Q: What is the target, and where is the site?

A: It is a molybdopterin synthase sulfur carrier subunit from Verrucomicrobiota. The site spans strands and loops, mixing hydrophobic and charged side chains.

Q: The target sequence is: MKNAENKSYQIFKAAHSNIYSMKIKVRFWSYFSDLTGCKQTSIEVDQGITLGQLHEKVCDKFLELKAAKNSTLKVVNVDYQDSNFVLSDGDEVSLFPPVQGG

The starting binder, a nanobody, is: QGQLVESGGGLVQPGGSLRLSCADAGDISSYLIAAWYRQAPGKERELVARIDNEGDTNYADFVKGRFTISRDNAKSTLYLQMNSLKPEDTAMYYCARLELGGGLRTYWGQGTRVTVSA

Predicted complex (target, then binder):
């Protein structure tokens, strides 16, 4: 029995714990993209983060969004979600300013 | 406001193909993001594929390579071509669109059933 190989296997398993973090793609729609200077960004976060927590991080990174924070519409993929929604790896969060009806 | 009408579901053998369609039965709409979701019995609804208004696509890991999302902008129709179907693909399939019309709204179809069995 090879103790060194067993140790390496356990270390290999521990290194895969990096999957506890994830990247969330954030898109800025309408005039938000002018405020941020980009159409989209990626934010690295811990798994288990909520939509509201992610939004806070975005506003910390892009300070021009803070003034609209309480009126910002938040969509995960295509669906409106509240601040308590837990994000999953591969989700795309879209941020919209308040939109006017046609 | 837009109403989404789905079609193309049915019973198919493993390895078979289906093409799902989702048409806007109401006014012409401008979508920003469109998607297919599915829900199997006893499971939560899950994203299958999404496509944005610039044509960029994204697929869930379980379906990449077998399914293709596409759209016909002239007909305001969203498609899901499903190839190499497996029994685990059995689910109700829903289309959805995030649209900007009289406001920013998400519209959902009623779903179309896909059953993959021998």
């Amino acid at each position: 029995m090879k103790n060194a190989e067993n140790k390496s296997y356990q270390i290999f398993k521990a290194a895969h714990s990096n999957i506890y973090s994830m990247k969330i793609k954030v898109r800025f729609w309408s005039y938000f993209s002018d405020l941020t200077g980009c159409k989209q960004t990626s934010i690295e976060v811990d798994q288990g983060i909520t939509l509201g927590q992610l939004h806070e991080k975005v506003c910390d990174k892009f300070l021009e969004l803070k003034a609209a924070k309480n009126s910002t519409l938040k969509v995960v993929n295509v669906d409106y979600q509240d601040s308590n929604f837990v994000l999953s790896d591969g989700d795309e969060v879209s941020l919209f300013p308040p939109v006017q009806g046609g | 406001q837009g109403q989404l009408v789905e079609s193309g579901g049915g019973l198919v053998q493993p390895g078979g193909s289906l093409r799902l369609s989702c048409a806007d039965a109401g006014d012409i709409s401008s979508y920003l993001i469109a998607a297919w979701y599915r829900q199997a019995p006893g499971k939560e609804r899950e994203l299958v594929a999404r496509i944005d208004n610039e044509g960029d696509t994204n697929y869930a890991d379980f379906v990449k390579g077998r399914f293709t999302i596409s759209r016909d902008n002239a007909k305001s129709t969203l498609y899901l071509q499903m190839n190499s179907l497996k029994p685990e693909d059995t689910a109700m399939y829903y289309c959805a669109r995030l649209e900007l019309g009289g406001g920013l709204r998400t519209y959902w179809g009623q779903g179309t059933r896909v059953t993959v069995s021998a």

How do they meet?

A: All structures and binding effects here come from prediction, not experiment. Numbered sequentially, the binder's Leu32, Ile33, Leu98 and Leu104 together cover target Trp29, Val78, Tyr80 and Phe96, while its CDR2 loop meets charged residues. Each design makes replacements in the incumbent, the best binder so far.

Q: What comes of leucine 32 to arginine, leucine 104 to tryptophan and arginine 105 to lysine?

A: This is a poorer predicted binder. Both leucines originally touch target Phe96, so charge or bulk may fit badly there, but the new binding arrangement is uncertain.

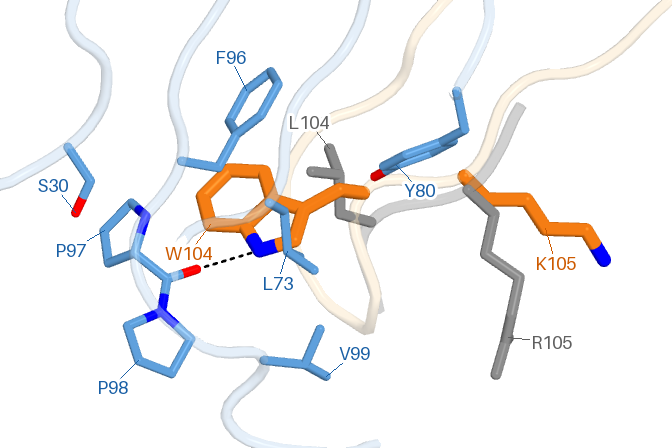
Leucine 104 to tryptophan and arginine 105 to lysine near target Tyr80 and Phe96, with old side chains gray, new ones orange and target residues blue. Only one of the repeated predictions is pictured each time, with dashes for its possible hydrogen bonds; the discussion ignores those that don't recur across predictions.

Q: And arginine 50 to tyrosine with aspartate 52 to glycine?

A: The calculation strongly disfavors them. In the incumbent, Arg50 and Asp52 form salt bridges with target Glu92 and Arg27, respectively. Losing both charges may explain why no reliable complex emerges.

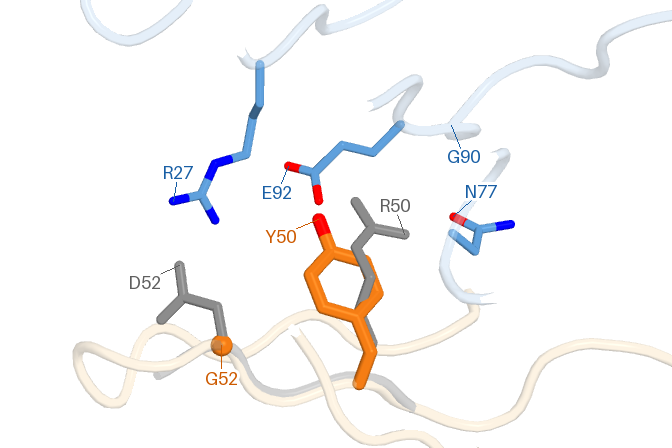
Arginine 50 to tyrosine and aspartate 52 to glycine, overlaid on the earlier pose near target Arg27 and Glu92.

Q: What about glutamate 54 to aspartate with glutamate 99 to alanine?

A: Predicted binding is essentially unchanged, so the incumbent stays. The shorter Asp54 keeps the salt bridge to target Lys39, and binder position 99 makes no lasting contact either way.

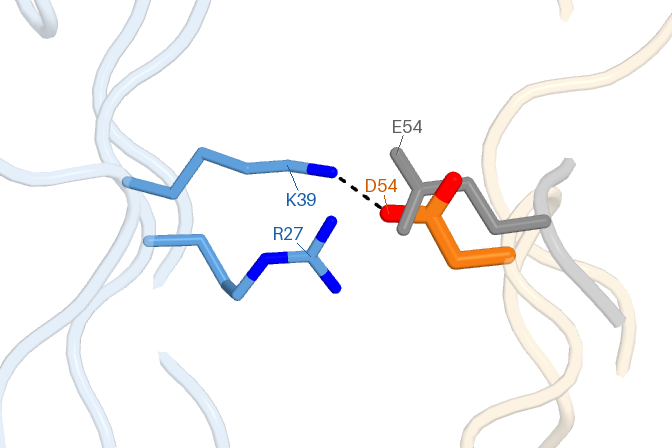
Glutamate 54 to aspartate, with target Arg27 and Lys39.

Q: Suppose aspartate 52 to isoleucine accompanies glutamate 54 to aspartate?

A: That is a better predicted binder and becomes the incumbent. Ile52 trades a salt bridge with target Arg27 for packing against that residue and target Trp29. The binder's Asp56 takes over the bridge and Asp54 still pairs with target Lys39, though Arg50 loses its hydrogen bond to target Gly90. The gain plausibly comes from adding nonpolar contact while the target arginine keeps a partner.

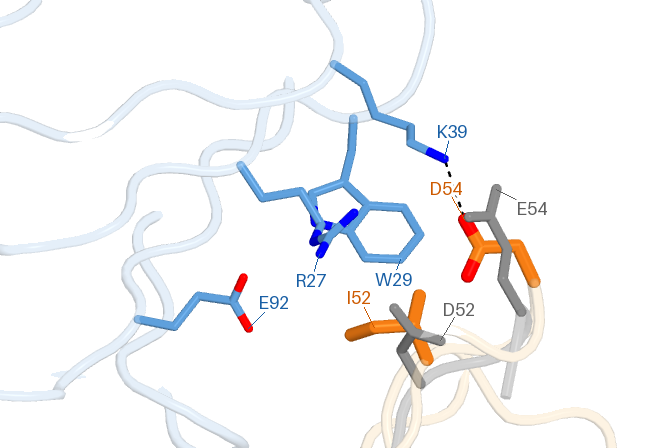
Aspartate 52 to isoleucine and glutamate 54 to aspartate, with target Arg27, Trp29 and Lys39.

Q: How do isoleucine 52 to glutamate and asparagine 58 to threonine fare?

A: They are predicted to diminish binding. Glu52 pairs with target Arg27 in place of the binder's Asp56, but lies near target Glu92, which probably repels it. The binder's Leu32 also loses target Trp29, and Thr58 lacks the asparagine's faint contact with target Lys25.

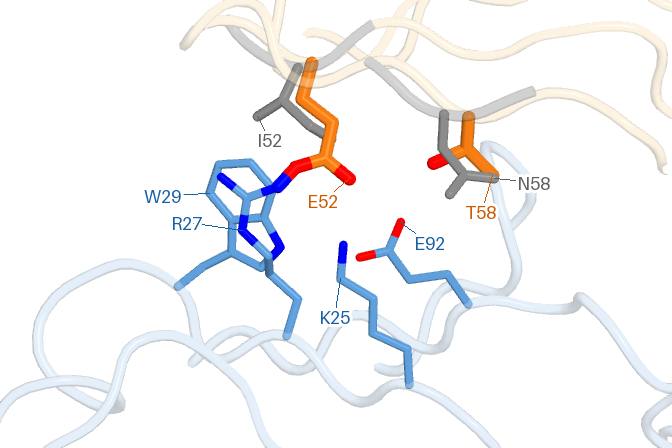
Isoleucine 52 to glutamate and asparagine 58 to threonine, with target Lys25, Arg27 and Glu92.

Q: What of isoleucine 33 to serine with aspartate 54 to glutamine?

A: It is a much poorer predicted binder, with no dependable placement. Serine probably cannot match Ile33's packing against target Trp29 and Val78, and neutral glutamine cannot keep the salt bridge to target Lys39.

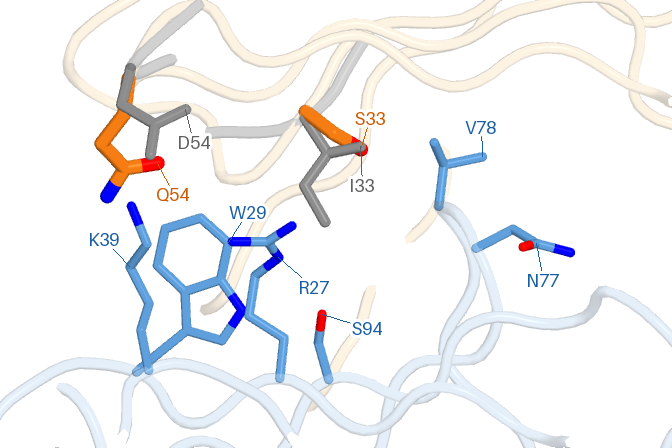
Isoleucine 33 to serine and aspartate 54 to glutamine, overlaid on the earlier pose near target Trp29, Lys39 and Val78.

Q: And glycine 101 to histidine with threonine 106 to leucine?

A: These are heavily disfavored by the calculation. The incumbent's Thr106 hydrogen-bonds to the backbone of target Val78, which a leucine side chain cannot do. Histidine might also crowd a spot where glycine only grazes the target, but the new geometry is unresolved.

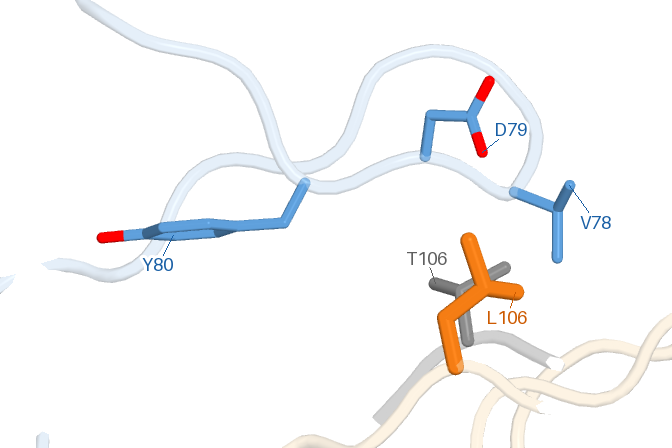
Threonine 106 to leucine, with target Val78, Asp79 and Tyr80.

Q: What follows from isoleucine 33 to threonine and leucine 104 to glycine?

A: Predicted binding diminishes sharply, leaving no trustworthy pose. Glycine removes the side chain lying against target Tyr80 and Phe96, while threonine brings polarity beside target Trp29 and Val78. Both may erode hydrophobic packing.

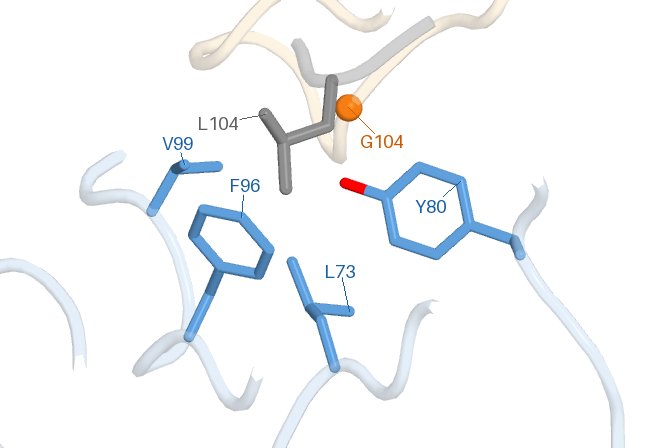
Leucine 104 to glycine, with target Tyr80 and Phe96.

Q: How about isoleucine 33 to asparagine with glycine 102 to tyrosine?

A: The result is a far poorer predicted binder that cannot be placed reliably. Polar asparagine likely suits target Trp29 and Val78 badly, although swapping a glycine that merely brushes the target for a bulky ring could also contribute.

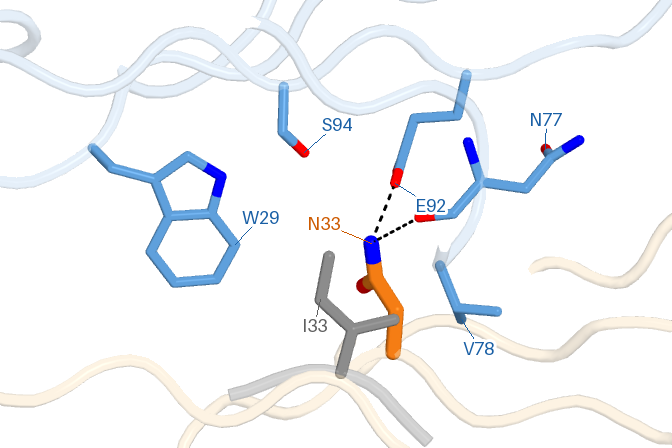
Isoleucine 33 to asparagine, with target Trp29 and Val78.

Q: What do serine 29 to phenylalanine, asparagine 58 to tyrosine and glycine 101 to asparagine do?

A: They are predicted to boost binding, and all three carry forward. Tyr58 rests against target Gly90, whereas the asparagine only skims target Lys25. The binder's Arg50 regains its hydrogen bond to that glycine's backbone, and its Asp56 adds a salt bridge to that lysine. Neither Phe29 nor Asn101 holds a steady contact, so Tyr58 is the likeliest contributor, though it is not isolated.

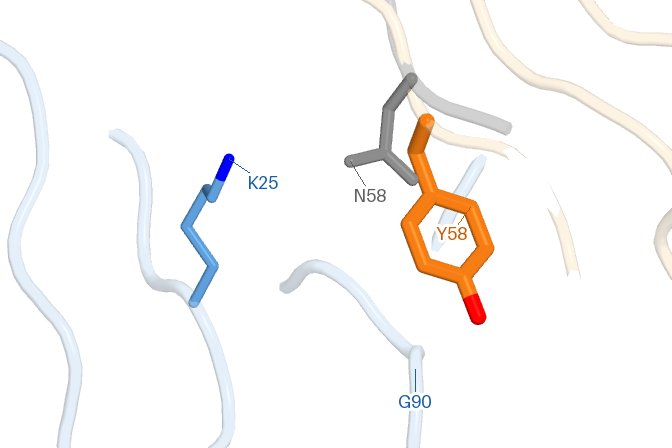
Asparagine 58 to tyrosine, with target Lys25 and Gly90.

Q: And isoleucine 52 to aspartate with aspartate 56 to serine?

A: The calculation disfavors this design. Asp52 takes over Asp56's salt bridges to target Lys25 and Arg27, which serine cannot make. However, it gives up packing against target Trp29 and sits near target Glu92, again suggesting that an acid suits this position less than isoleucine.

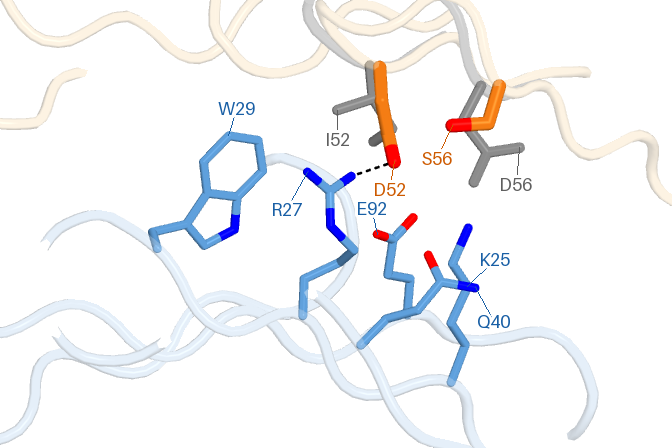
Isoleucine 52 to aspartate and aspartate 56 to serine, with target Lys25, Arg27, Trp29 and Glu92.

Q: What happens with isoleucine 52 to leucine and leucine 98 to lysine?

A: Binding is predicted to diminish greatly, and no clear docking emerges. The incumbent's Leu98 nestles against target Val75, Val78 and Phe96, where burying a charge is probably costly. Altered branching at binder position 52 may matter too.

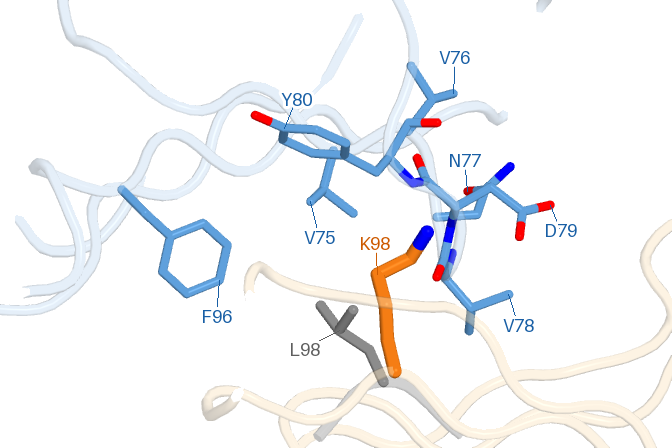
Leucine 98 to lysine, overlaid on the earlier pose near target Val75, Val78 and Phe96.

Q: What about tyrosine 31 to isoleucine with leucine 100 to threonine?

A: This design is favored by the calculation and becomes the incumbent. Local contacts do not explain why: binder position 31 has no steady partner either way, and Thr100 loses the leucine's contact with target Val99. The interface may settle differently, since the binder's Trp108 and the backbone of its Leu104 gain hydrogen bonds to target Asp79 and Tyr80, respectively, while some packing elsewhere is lost.

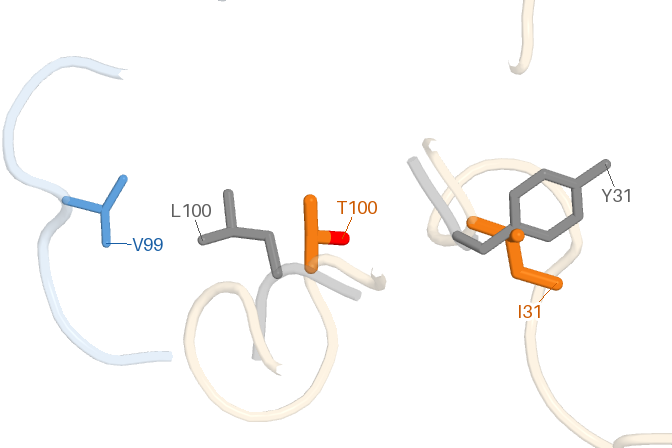
Leucine 100 to threonine and tyrosine 31 to isoleucine, with target Val99.

Q: And isoleucine 33 to lysine with alanine 96 to valine?

A: That makes a much poorer predicted binder, with its position on the target in doubt. Lysine brings charge where isoleucine meets target Trp29 and Val78, and valine may crowd the latter, which alanine only just reaches.

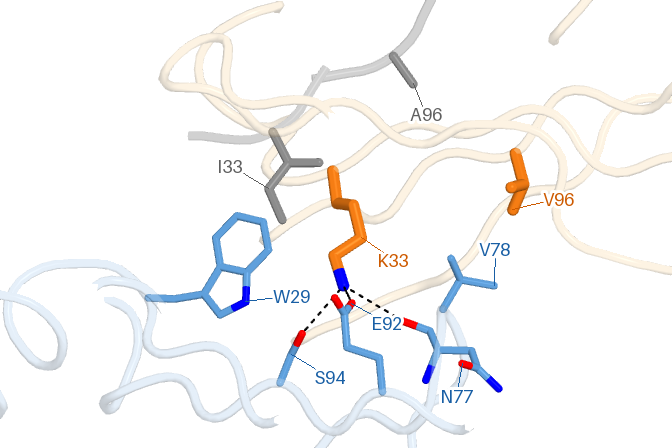
Isoleucine 33 to lysine and alanine 96 to valine, with target Trp29 and Val78.

Q: How do isoleucine 31 to tryptophan and tyrosine 58 to asparagine compare?

A: They are predicted to diminish binding steeply. Target Gly90 loses both Tyr58's packing and the hydrogen bond from the binder's Arg50. This fits the idea that the tyrosine supports the arginine, though Trp31, still without steady target contact, could act indirectly.

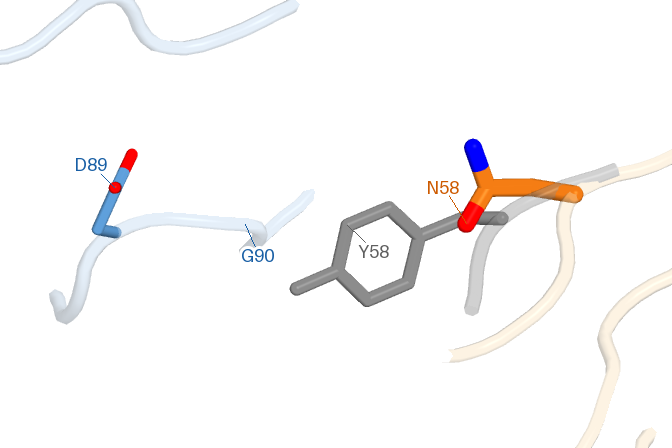
Tyrosine 58 to asparagine, with target Asp89 and Gly90.

Q: What of leucine 32 to tyrosine with arginine 50 to serine?

A: The calculation strongly disfavors the pair and finds no convincing arrangement. Short, neutral serine is unlikely to replace Arg50's links to target Asn77, Gly90 and Glu92, and tyrosine may overfill leucine's place against target Trp29 and Phe96.

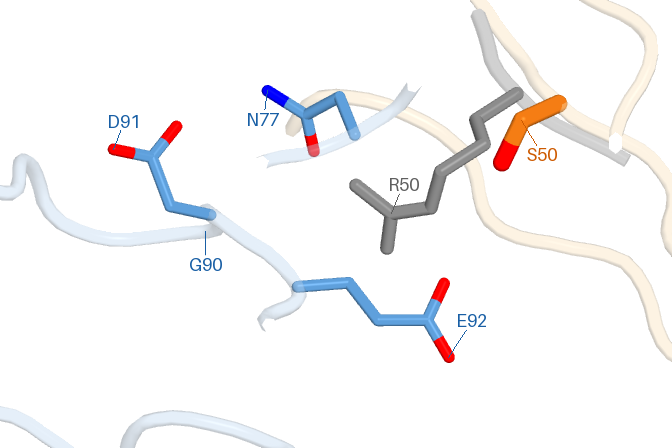
Arginine 50 to serine, with target Asn77, Gly90 and Glu92.

Q: Which design is best overall?

A: The incumbent carrying Phe29, Ile31, Ile52, Asp54, Tyr58, Thr100 and Asn101 is a far better predicted binder than the start, with a confidently modelled interface. Its sequence is: QGQLVESGGGLVQPGGSLRLSCADAGDIFSILIAAWYRQAPGKERELVARIINDGDTYYADFVKGRFTISRDNAKSTLYLQMNSLKPEDTAMYYCARLETNGGLRTYWGQGTRVTVSA

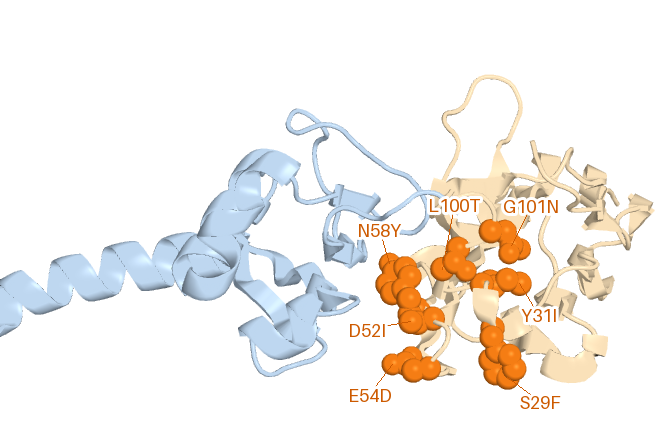
The final complex, with the target pale blue, the binder pale orange and side chains that differ from the start as orange spheres.

Q: So what does this target want from a binder?

A: The predictions favor aliphatic side chains at binder positions 32, 33, 98 and 104, covering target Trp29, Val75, Val78, Tyr80 and Phe96. Alongside, the binder's Thr106 hydrogen-bonds to target Val78, and its Arg45 and Trp108 engage target Asp79.

In CDR2, they favor Arg50 against target Glu92, Tyr58 against target Gly90, nonpolar Ile52 beside target Trp29, and acids at 54 and 56 facing the patch of target Lys25 and Arg27.

They disfavor polar or charged residues in the hydrophobic patch, an acid at binder position 52, and losing the binder's Arg50, Tyr58 or Thr106. Because the replacements come in groups, each single-position preference remains an inference.